# Minibinder design against a Melioribacter response regulator domain-containing protein

The target was a response regulator domain-containing protein from Melioribacter.

Target sequence: MSYILLIDEDLNFRGLLKKFIEKKFMTKVVEVNSEKEALDKIDRRKPRMVFINTDADFGSGLDFLETLKSFEVPVIALTANNEREYIEKLISYRIEGCLLKTDVLSQLAERLERIFHRYEHLYV

Starting binder sequence: MRLRIRWEELSEAQKEVLERVANFIFQAYINGQDGGRVDFEEIKRAVERLSAEAGLSEEDTKLVIEFMRDLFEEYEGNAQYVLVFFLEQ

Predicted starting complex, target first:
Amino acid sequence: MSYILLIDEDLNFRGLLKKFIEKKFMTKVVEVNSEKEALDKIDRRKPRMVFINTDADFGSGLDFLETLKSFEVPVIALTANNEREYIEKLISYRIEGCLLKTDVLSQLAERLERIFHRYEHLYV
Amino acid sequence: MRLRIRWEELSEAQKEVLERVANFIFQAYINGQDGGRVDFEEIKRAVERLSAEAGLSEEDTKLVIEFMRDLFEEYEGNAQYVLVFFLEQ
């Protein structure tokens, strides 16, 4: 059964994102709090897509993005940091998208719809 | 869920006010203010303030308040479900 992996310690944002994704796109979301939990889930079954909070306090920081990209799954960064240099650094890891926690709600919804539309045909 | 007023029946100006109200709820929820809870009286005051800034009539503002009241009651005050409703619009 395919699933979305959501790596974020922020319970309120994580819960909202999970609820919306599961209801709107009818796909299971598995939440984890750490890199170790994420790797354990990926080892058991590769997710169709990964959402990861890249703001500090989450293990190795941006180095984990390289690890995730090695599994050849789409990776979407979640961040509250909208500084240009930081966003440009995230993009340099060739991630498939970025969701700003500080964006207005309608922009969050539009970005999620575009992400899921782009990748909806990749998994069964 | 059954709302007396459907999203599609609202004017563009009313929808713009509601988008701003939804962002008020969103920021309160994700920042964990008051335990992530937002009560309806805060929502009503936000609707009134944002409607006045947008130049809505008293009648149009009342409809926006009634829309939010129905939505909040339908989800028993659960901000997460209210926010999911707005994400789906």
């Amino acid at each position: 059964m395919s699933y979305i992996l959501l790596i974020d310690e922020d319970l309120n944002f994580r819960g909202l994102l999970k609820k919306f994704i599961e209801k709107k796109f009818m796909t299971k979301v598995v939440e984890v709090n750490s890199e170790k939990e994420a790797l354990d889930k990926i080892d058991r079954r590769k997710p169709r897509m990964v959402f990861i909070n890249t703001d500090a306090d989450f293990g190795s920081g941006l180095d984990f993005l390289e690890t995730l990209k090695s599994f050849e799954v789409p990776v979407i960064a979640l961040t509250a940091n909208n500084e240009r240099e930081y966003i440009e650094k995230l993009i340099s890891y060739r991630i498939e998208g970025c969701l700003l926690k500080t964006d207005v709600l309608s922009q969050l919804a539009e970005r999620l719809e575009r992400i899921f539309h782009r990748y909806e045909h990749l998994y069964v | 869920m059954r709302l007396r007023i459907r999203w599609e029946e609202l004017s563009e100006a009313q929808k713009e006010v509601l988008e701003r109200v939804a962002n008020f709820i969103f920021q309160a929820y994700i920042n964990g203010q008051d335990g992530g809870r937002v009560d309806f009286e805060e929502i009503k005051r936000a609707v009134e303030r944002l409607s006045a800034e947008a130049g809505l009539s008293e009648e149009d503002t009342k409809l926006v308040i009634e829309f939010m009241r129905d939505l909040f009651e339908e989800y028993e005050g659960n901000a997460q479900y209210v926010l999911v409703f707005f994400l789906e619009q």

All structures and binding effects described here were computed, not measured.

## 1. Glu88 to Lys

Against the starting design, the Glu88 to Lys mutant was predicted to bind worse. Glu88, in the binder's fourth helix, had packed against target Lys23 and formed a salt bridge with it. The mutant could not be placed reliably on the target, so its contacts were unknown. Putting a positive charge beside Lys23 plausibly turned attraction into repulsion. The starting design remained the current lead.

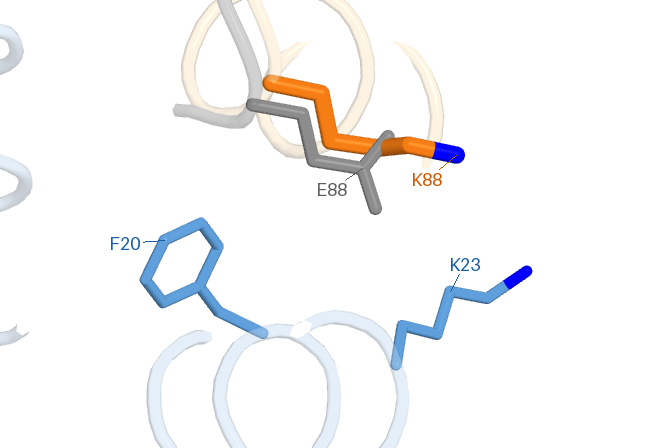
Glu88 to Lys near target Phe20 and Lys23, with the old side chain in gray, the new one in orange and target residues in blue. The close-ups each come from a single predicted structure, whose polar contacts are dashed; the text counts only contacts that most of the models share.

## 2. Glu88 to Met

With Glu88 changed to Met, the binder was expected to bind better than the current lead. Met88 gave up the salt bridge but lay against target Phe20, Lys23 and Lys24. Lysine has a long hydrocarbon stem beneath its charge, so these residues can offer a nonpolar surface, and covering it was apparently worth more than the charge pair. The mutation was kept.

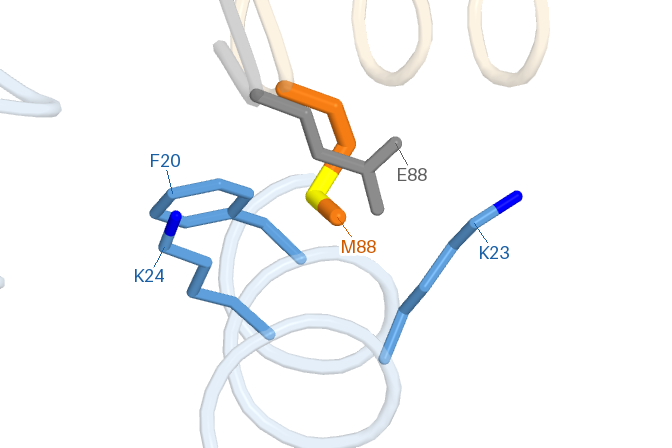
Glu88 to Met with target Phe20, Lys23 and Lys24.

## 3. Leu87 to Met

Changing Leu87 to Met was predicted to hold the target far more tightly. In helix 4, Leu87 had contacted target Leu16, Phe20, Leu105 and Ala109. Met87 retained these and also reached Leu108, which suggested that a longer, unbranched chain fitted this hydrophobic patch better. Elsewhere, binder Phe26 picked up target Leu108 and binder Val84 picked up target Phe20, while binder Ile30 lost target Phe13. This mutant became the current lead.

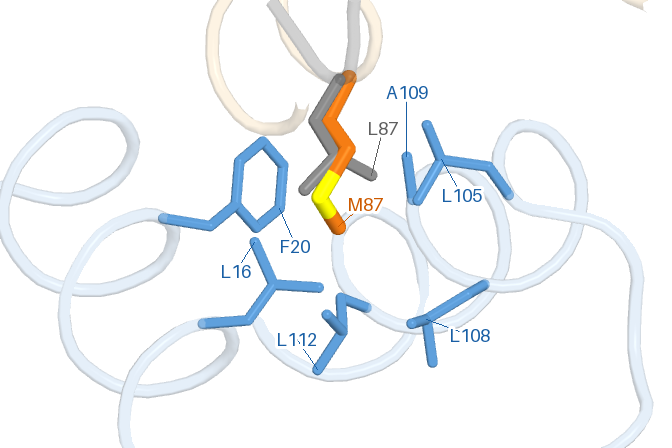
Leu87 to Met among target Leu16, Phe20, Leu105, Leu108, Ala109 and Leu112.

## 4. Phe26 to Ile

Mutating Phe26 to Ile left the binder with far weaker predicted binding. From helix 1, the Phe26 ring had spanned target Leu16, Leu105 and Leu108, whereas Ile26 reached only Leu16. Binder Tyr29 also lost its hold on target Asn12 and Leu16. New contacts from binder Ile30 to target Asn12 and Phe13, and from binder Asn31 to the target Lys101 backbone, did not compensate. The shorter, branched side chain probably left too much of the site empty, and Phe26 was retained.

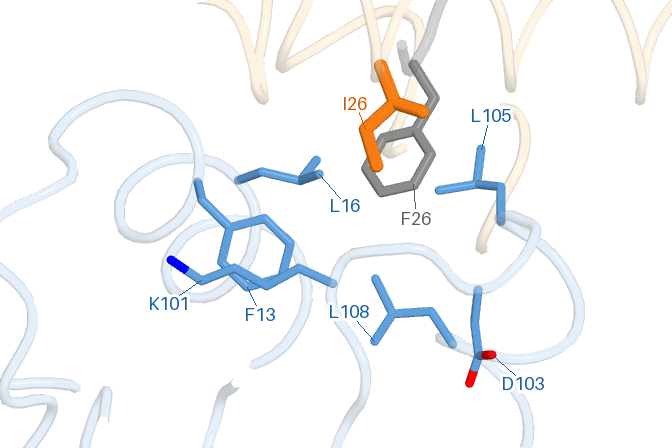
Phe26 to Ile with target Phe13, Leu16, Lys101, Leu105 and Leu108.

## 5. Phe26 to Tyr

The Phe26 to Tyr change seemed to help modelled binding. Tyr26 preserved the ring's packing against target Leu16, Leu105 and Leu108 and added a hydrogen bond to the backbone of target Lys101. The likely advantage was that its hydroxyl found a polar partner in a target loop without costing hydrophobic contact. Tyr26 joined Met87 and Met88 in the current lead.

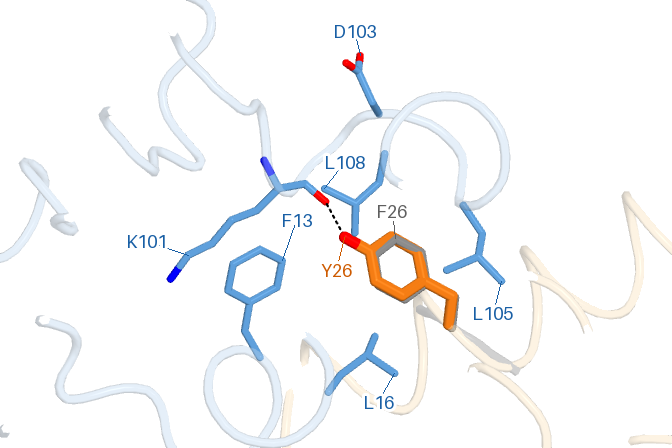
Phe26 to Tyr with target Phe13, Leu16, Lys101, Leu105 and Leu108.

## 6. Tyr29 to Leu, Gly32 to Asp, Val84 to Thr and Met88 to Val

A mutant combining Tyr29 to Leu, Gly32 to Asp, Val84 to Thr and Met88 to Val was predicted to bind far worse than the current lead. In helix 1, Leu29 still touched target Asn12 and Leu16 but lacked the tyrosine's hydrogen bond to the Asn12 backbone. Loop residue 32, formerly just grazing Asn12, now bonded to it through its own backbone.

In helix 4, Thr84 met target Lys23 instead of Lys19 and Phe20, and Val88 kept the methionine's partners with a smaller side chain. Binder Gln80 gained contacts with target Asn12, Gly15 and Lys19. Poorer nonpolar coverage of Phe20 may have contributed, but no single mutation could be blamed. None was kept.

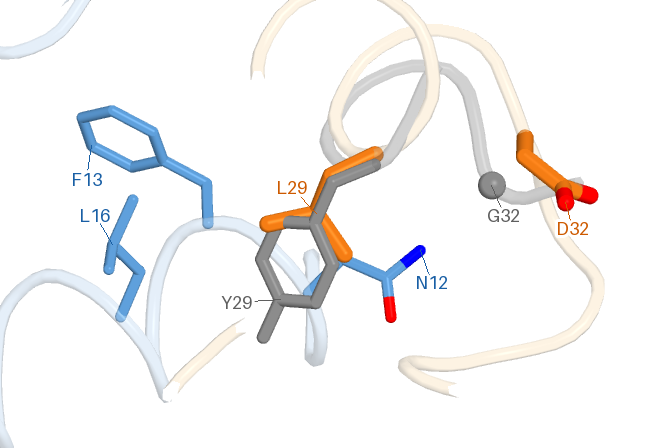
Tyr29 to Leu and Gly32 to Asp with target Asn12, Phe13 and Leu16.

## 7. Arg6 to Pro

With Pro in place of Arg6, the binder was expected to bind about the same. Neither residue made lasting contact with the target from this loop, which probably explained the indifference. The current lead was unchanged.

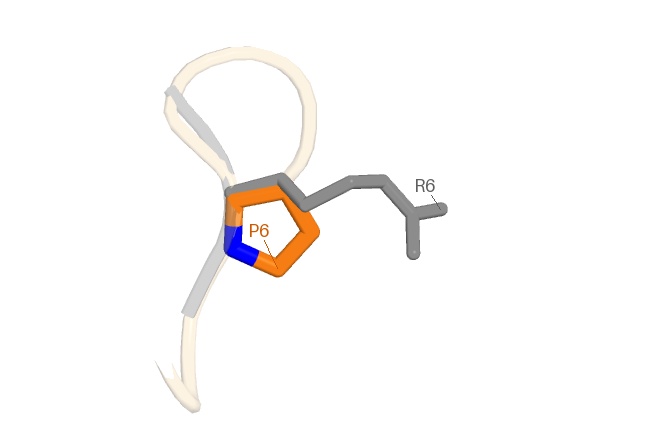
Arg6 to Pro, with no target residue close enough to be drawn.

## 8. Gln27 to Lys

Replacing Gln27 with Lys was predicted to hold the target about equally tightly. Gln27, in helix 1, had only brushed target Thr102 and Asp103, and Lys27 formed a hydrogen bond to the Thr102 backbone. Such a bond at the edge of an interface competes with water and may be worth little. The current lead kept Gln27.

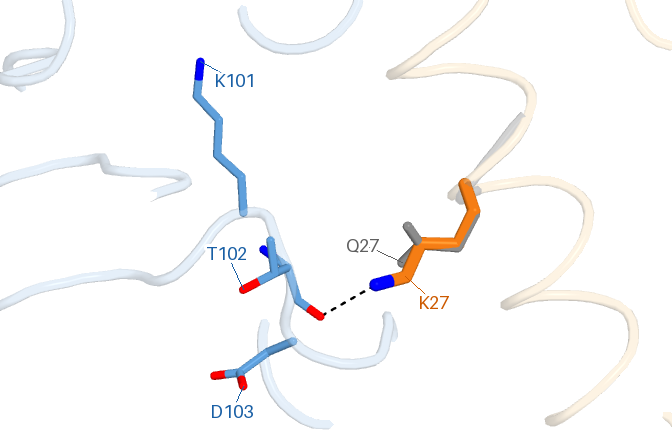
Gln27 to Lys beside target Lys101, Thr102 and Asp103.

## 9. Ala22 to Val, Tyr26 to Phe, Tyr29 to Arg and Phe86 to Pro

Together, Ala22 to Val, Tyr26 to Phe, Tyr29 to Arg and Phe86 to Pro left predicted binding far weaker. No dependable bound arrangement emerged, so only the old contacts offered clues. Ala22 and Phe86 had lightly touched target Leu105, Tyr26 had bonded to the target Lys101 backbone, and Tyr29 had engaged target Asn12 and Leu16.

Phe26 had been tolerated in earlier leads and was unlikely to be the whole cause. Proline lacks the backbone NH that a helix needs, so Pro86 may have distorted helix 4, though this was not tested alone. The set was dropped.

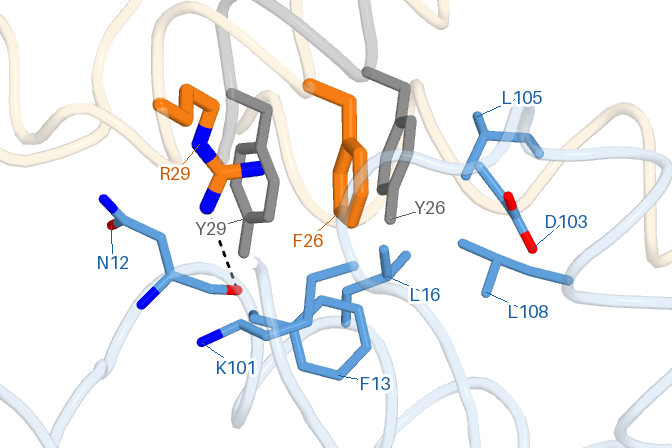
Tyr26 to Phe and Tyr29 to Arg with target Asn12, Phe13, Leu16, Lys101, Leu105 and Leu108.

## 10. Ala22 to Arg, Gln27 to Arg, Leu83 to Met and Val84 to Ala

The combination of Ala22 to Arg, Gln27 to Arg, Leu83 to Met and Val84 to Ala appeared to hurt modelled binding severely. Its position on the target was also too uncertain to read contacts from. In the current lead, Ala22 and Gln27 lay at the fringe of the interface, Leu83 rested on target Leu16 and Leu105, and Val84 covered target Lys19 and Phe20. A bulky charge near Leu105 or lost coverage of Phe20 could have been responsible, but the effects could not be separated. Nothing was carried forward.

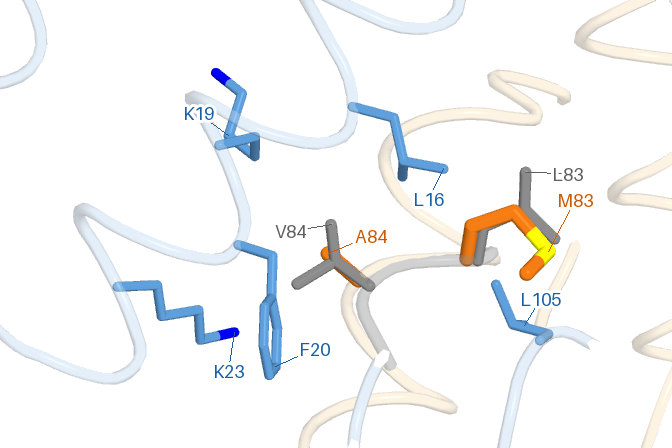
Val84 to Ala and Leu83 to Met, with the mutant laid onto the earlier design's pose, near target Leu16, Lys19, Phe20, Lys23 and Leu105.

## 11. Gln80 to Ile

Compared with the current lead, the Gln80 to Ile mutant had roughly equivalent predicted binding. Gln80, in helix 4, had packed against target Leu16 and Lys19. Ile80 did the same and added target Gly15, while binder Tyr29 lost contact with Leu16. The gain and loss may have cancelled, and Gln80 stayed.

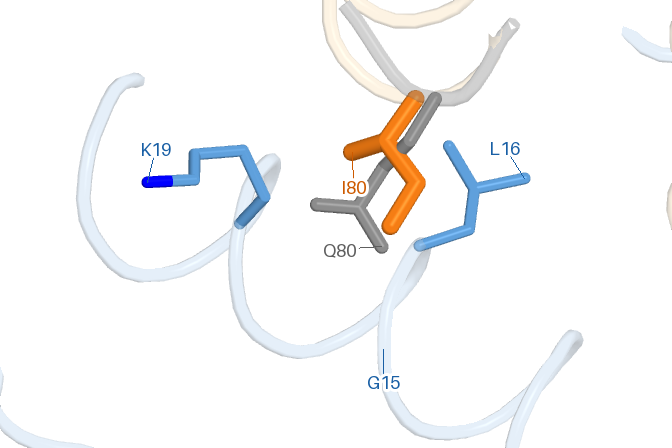
Gln80 to Ile with target Gly15, Leu16 and Lys19.

## 12. Asn23 to Asp, Gln27 to Lys, Asn31 to Leu and Tyr81 to Asp

With Asn23 to Asp, Gln27 to Lys, Asn31 to Leu and Tyr81 to Asp in place, the binder was expected to bind better. In helix 1, Asp23 preserved the asparagine's packing on target Val104 and its hydrogen bond to the target Leu105 backbone. Lys27 only skimmed target Thr102, Asp103 and Val104. Leu31 lay against target Lys101, where Asn31 had made no steady contact. In helix 4, Asp81 replaced the tyrosine's packing on target Lys19 with a salt bridge.

Binder Tyr29 let go of target Asn12, but binder Ile30 gained Asn12 and Leu16, and binder Gln80 bonded to the Asn12 backbone. Since Lys27 alone had made little difference, the new interactions with the two target lysines were plausible contributors, although neither was isolated. All four mutations entered the current lead.

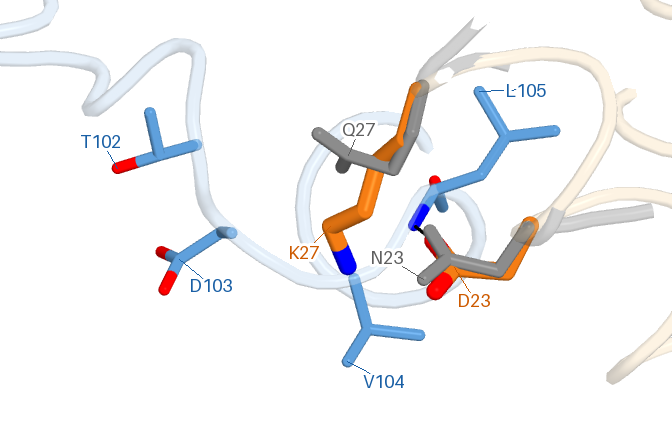
Asn23 to Asp and Gln27 to Lys with target Thr102, Asp103, Val104 and Leu105.

## 13. Asp23 to Met, Tyr26 to Phe, Ile30 to Met and Asp81 to Glu

Making Asp23 to Met, Tyr26 to Phe, Ile30 to Met and Asp81 to Glu together was predicted to hold the target more weakly. Met23 and Phe26 could not make the hydrogen bonds to the backbones of target Leu105 and Lys101, and the ring at 26 traded target Phe13 for Leu108. Met30 kept only Phe13, losing target Asn12 and Leu16, while Glu81 maintained the salt bridge to target Lys19.

Binder Tyr29 regained Asn12 and Leu16, but binder Leu31 lost Lys101 and binder Gln80 lost Asn12 and Gly15. The result agreed with the earlier preference for Tyr over Phe at 26, though the other mutations may have shared the cost. The current lead stood.

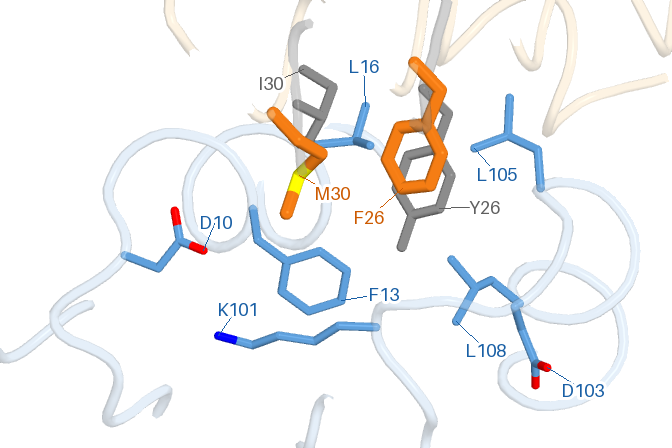
Tyr26 to Phe and Ile30 to Met with target Phe13, Leu16, Lys101, Leu105 and Leu108.

## 14. Asp34 to Pro

Mutating Asp34 to Pro left predicted binding about as tight as before. Asp34 sat in a loop with no persistent target contact, and Pro34 came only marginally against target Asn12, probably too little to matter. It was not adopted.

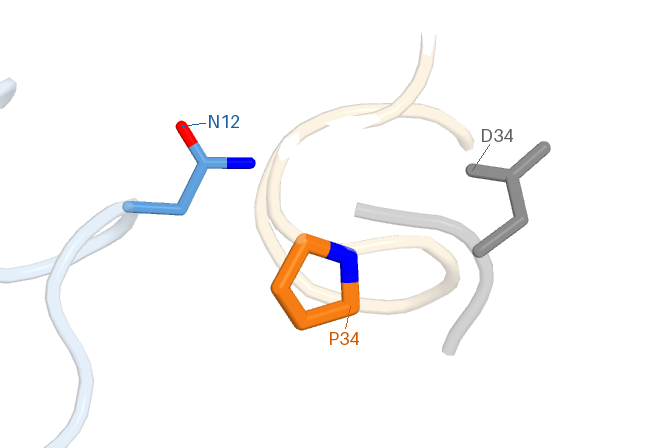
Asp34 to Pro near target Asn12, with the old binder laid onto the new pose.

## 15. Arg37 to Lys

The Arg37 to Lys change seemed to do little to modelled binding. It conserved the charge at a loop position where neither side chain steadily engaged the target. Arg37 remained.

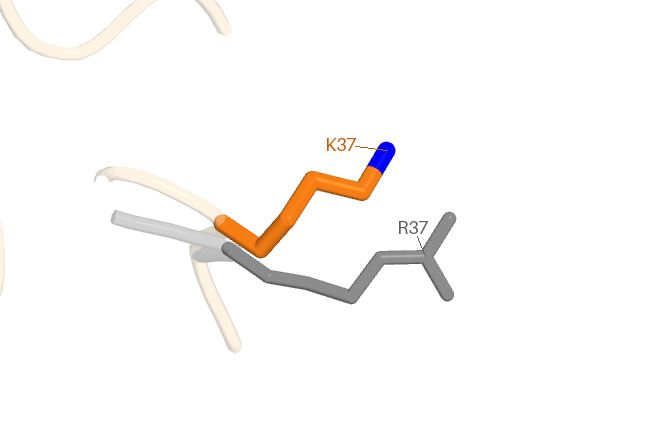
Arg37 to Lys, with no target residue near enough to be shown.

## 16. Lys27 to Phe

The Lys27 to Phe mutant was predicted to bind worse than the current lead. Where Lys27 had only grazed the target loop from Thr102 to Val104, Phe27 packed against Thr102 and Val104, and binder Met87 gained target Leu108. These added contacts did not explain the result. One possibility was that an aromatic ring suited the polar edge near target Asp103 less well than Gln or Lys. Lys27 was retained.

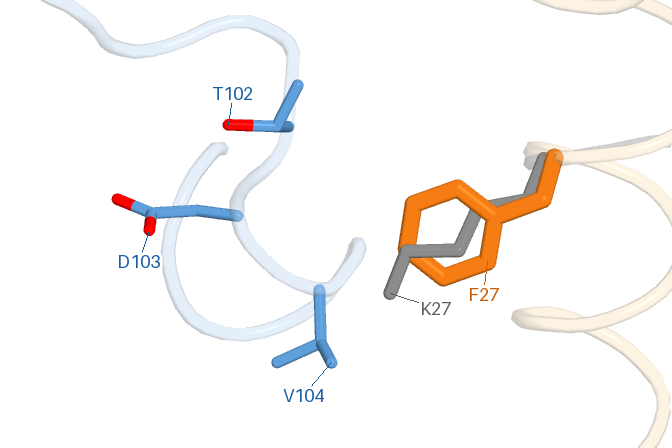
Lys27 to Phe beside target Thr102, Asp103 and Val104.

## 17. Tyr26 to His, Ile30 to Leu, Asn78 to Ala and Leu83 to Tyr

Carrying Tyr26 to His, Ile30 to Leu, Asn78 to Ala and Leu83 to Tyr, the binder was expected to bind far worse. His26 kept the hydrogen bond to target Lys101 and touched Thr102, but no longer packed against target Phe13, Leu16 or Leu105. Leu30 made only glancing contact with the isoleucine's partners, and loop residue 78 lost a faint contact with target Lys19.

Tyr83 stayed on Leu16 and Leu105 and added a hydrogen bond to the Leu105 backbone. Binder Val84 and Phe86 gained Leu16 and Leu105 respectively, while binder Gln80 exchanged Leu16 for a bond to the target Leu11 backbone. Lost hydrophobic packing from helix 1 was a reasonable explanation, though the mutations were not tested separately. The set was discarded.

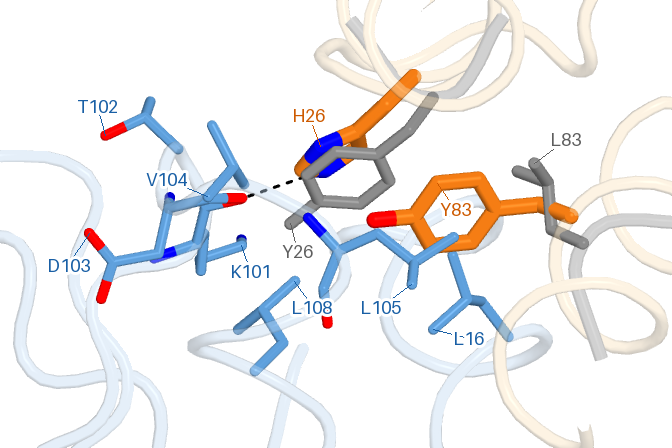
Tyr26 to His and Leu83 to Tyr with target Leu16, Lys101, Thr102, Leu105 and Leu108.

## Final design

The best design overall was mutant 12, which carried Asp23, Tyr26, Lys27, Leu31, Asp81, Met87 and Met88. Its interface was modelled with confidence, and it was predicted to bind far better than the starting design.

Final binder sequence: MRLRIRWEELSEAQKEVLERVADFIYKAYILGQDGGRVDFEEIKRAVERLSAEAGLSEEDTKLVIEFMRDLFEEYEGNAQDVLVFFMMQ

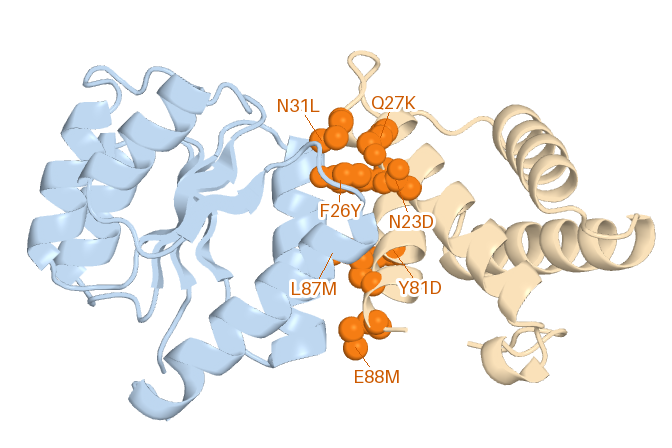
The whole final complex, with the target in pale blue, the binder in pale orange and side chains that differ from the start as orange spheres.

## What the predictions favored

The predictions favored covering the target's hydrophobic patch of Phe13, Leu16, Phe20, Leu105, Leu108 and Ala109 from binder helices 1 and 4. Single mutations gave the clearest evidence. Position 87 preferred flexible Met to Leu, and position 88 preferred Met to either Glu or Lys. Position 26 called for a large aromatic ring, best supplied by Tyr, which also bonded to the target Lys101 backbone. Nonpolar Ile30, Leu83 and Val84 completed the packing, although they were never varied alone.

Around the patch, the favored design had a small hydrogen-bonding side chain at binder position 23 for the target Leu105 backbone, Leu31 against target Lys101, and an acid at 81 facing target Lys19. These were supported only in combination. Position 80 accepted Gln or Ile, and the changes at loop positions 6, 34 and 37 made little difference.

The changes to avoid were Lys at 88, Ile in place of the ring at 26, and Phe at the peripheral position 27. With less certainty, the predictions also disfavored proline within helix 4, smaller or more polar residues at 84, and giving up hydrophobic packing even where hydrogen bonds were kept or added.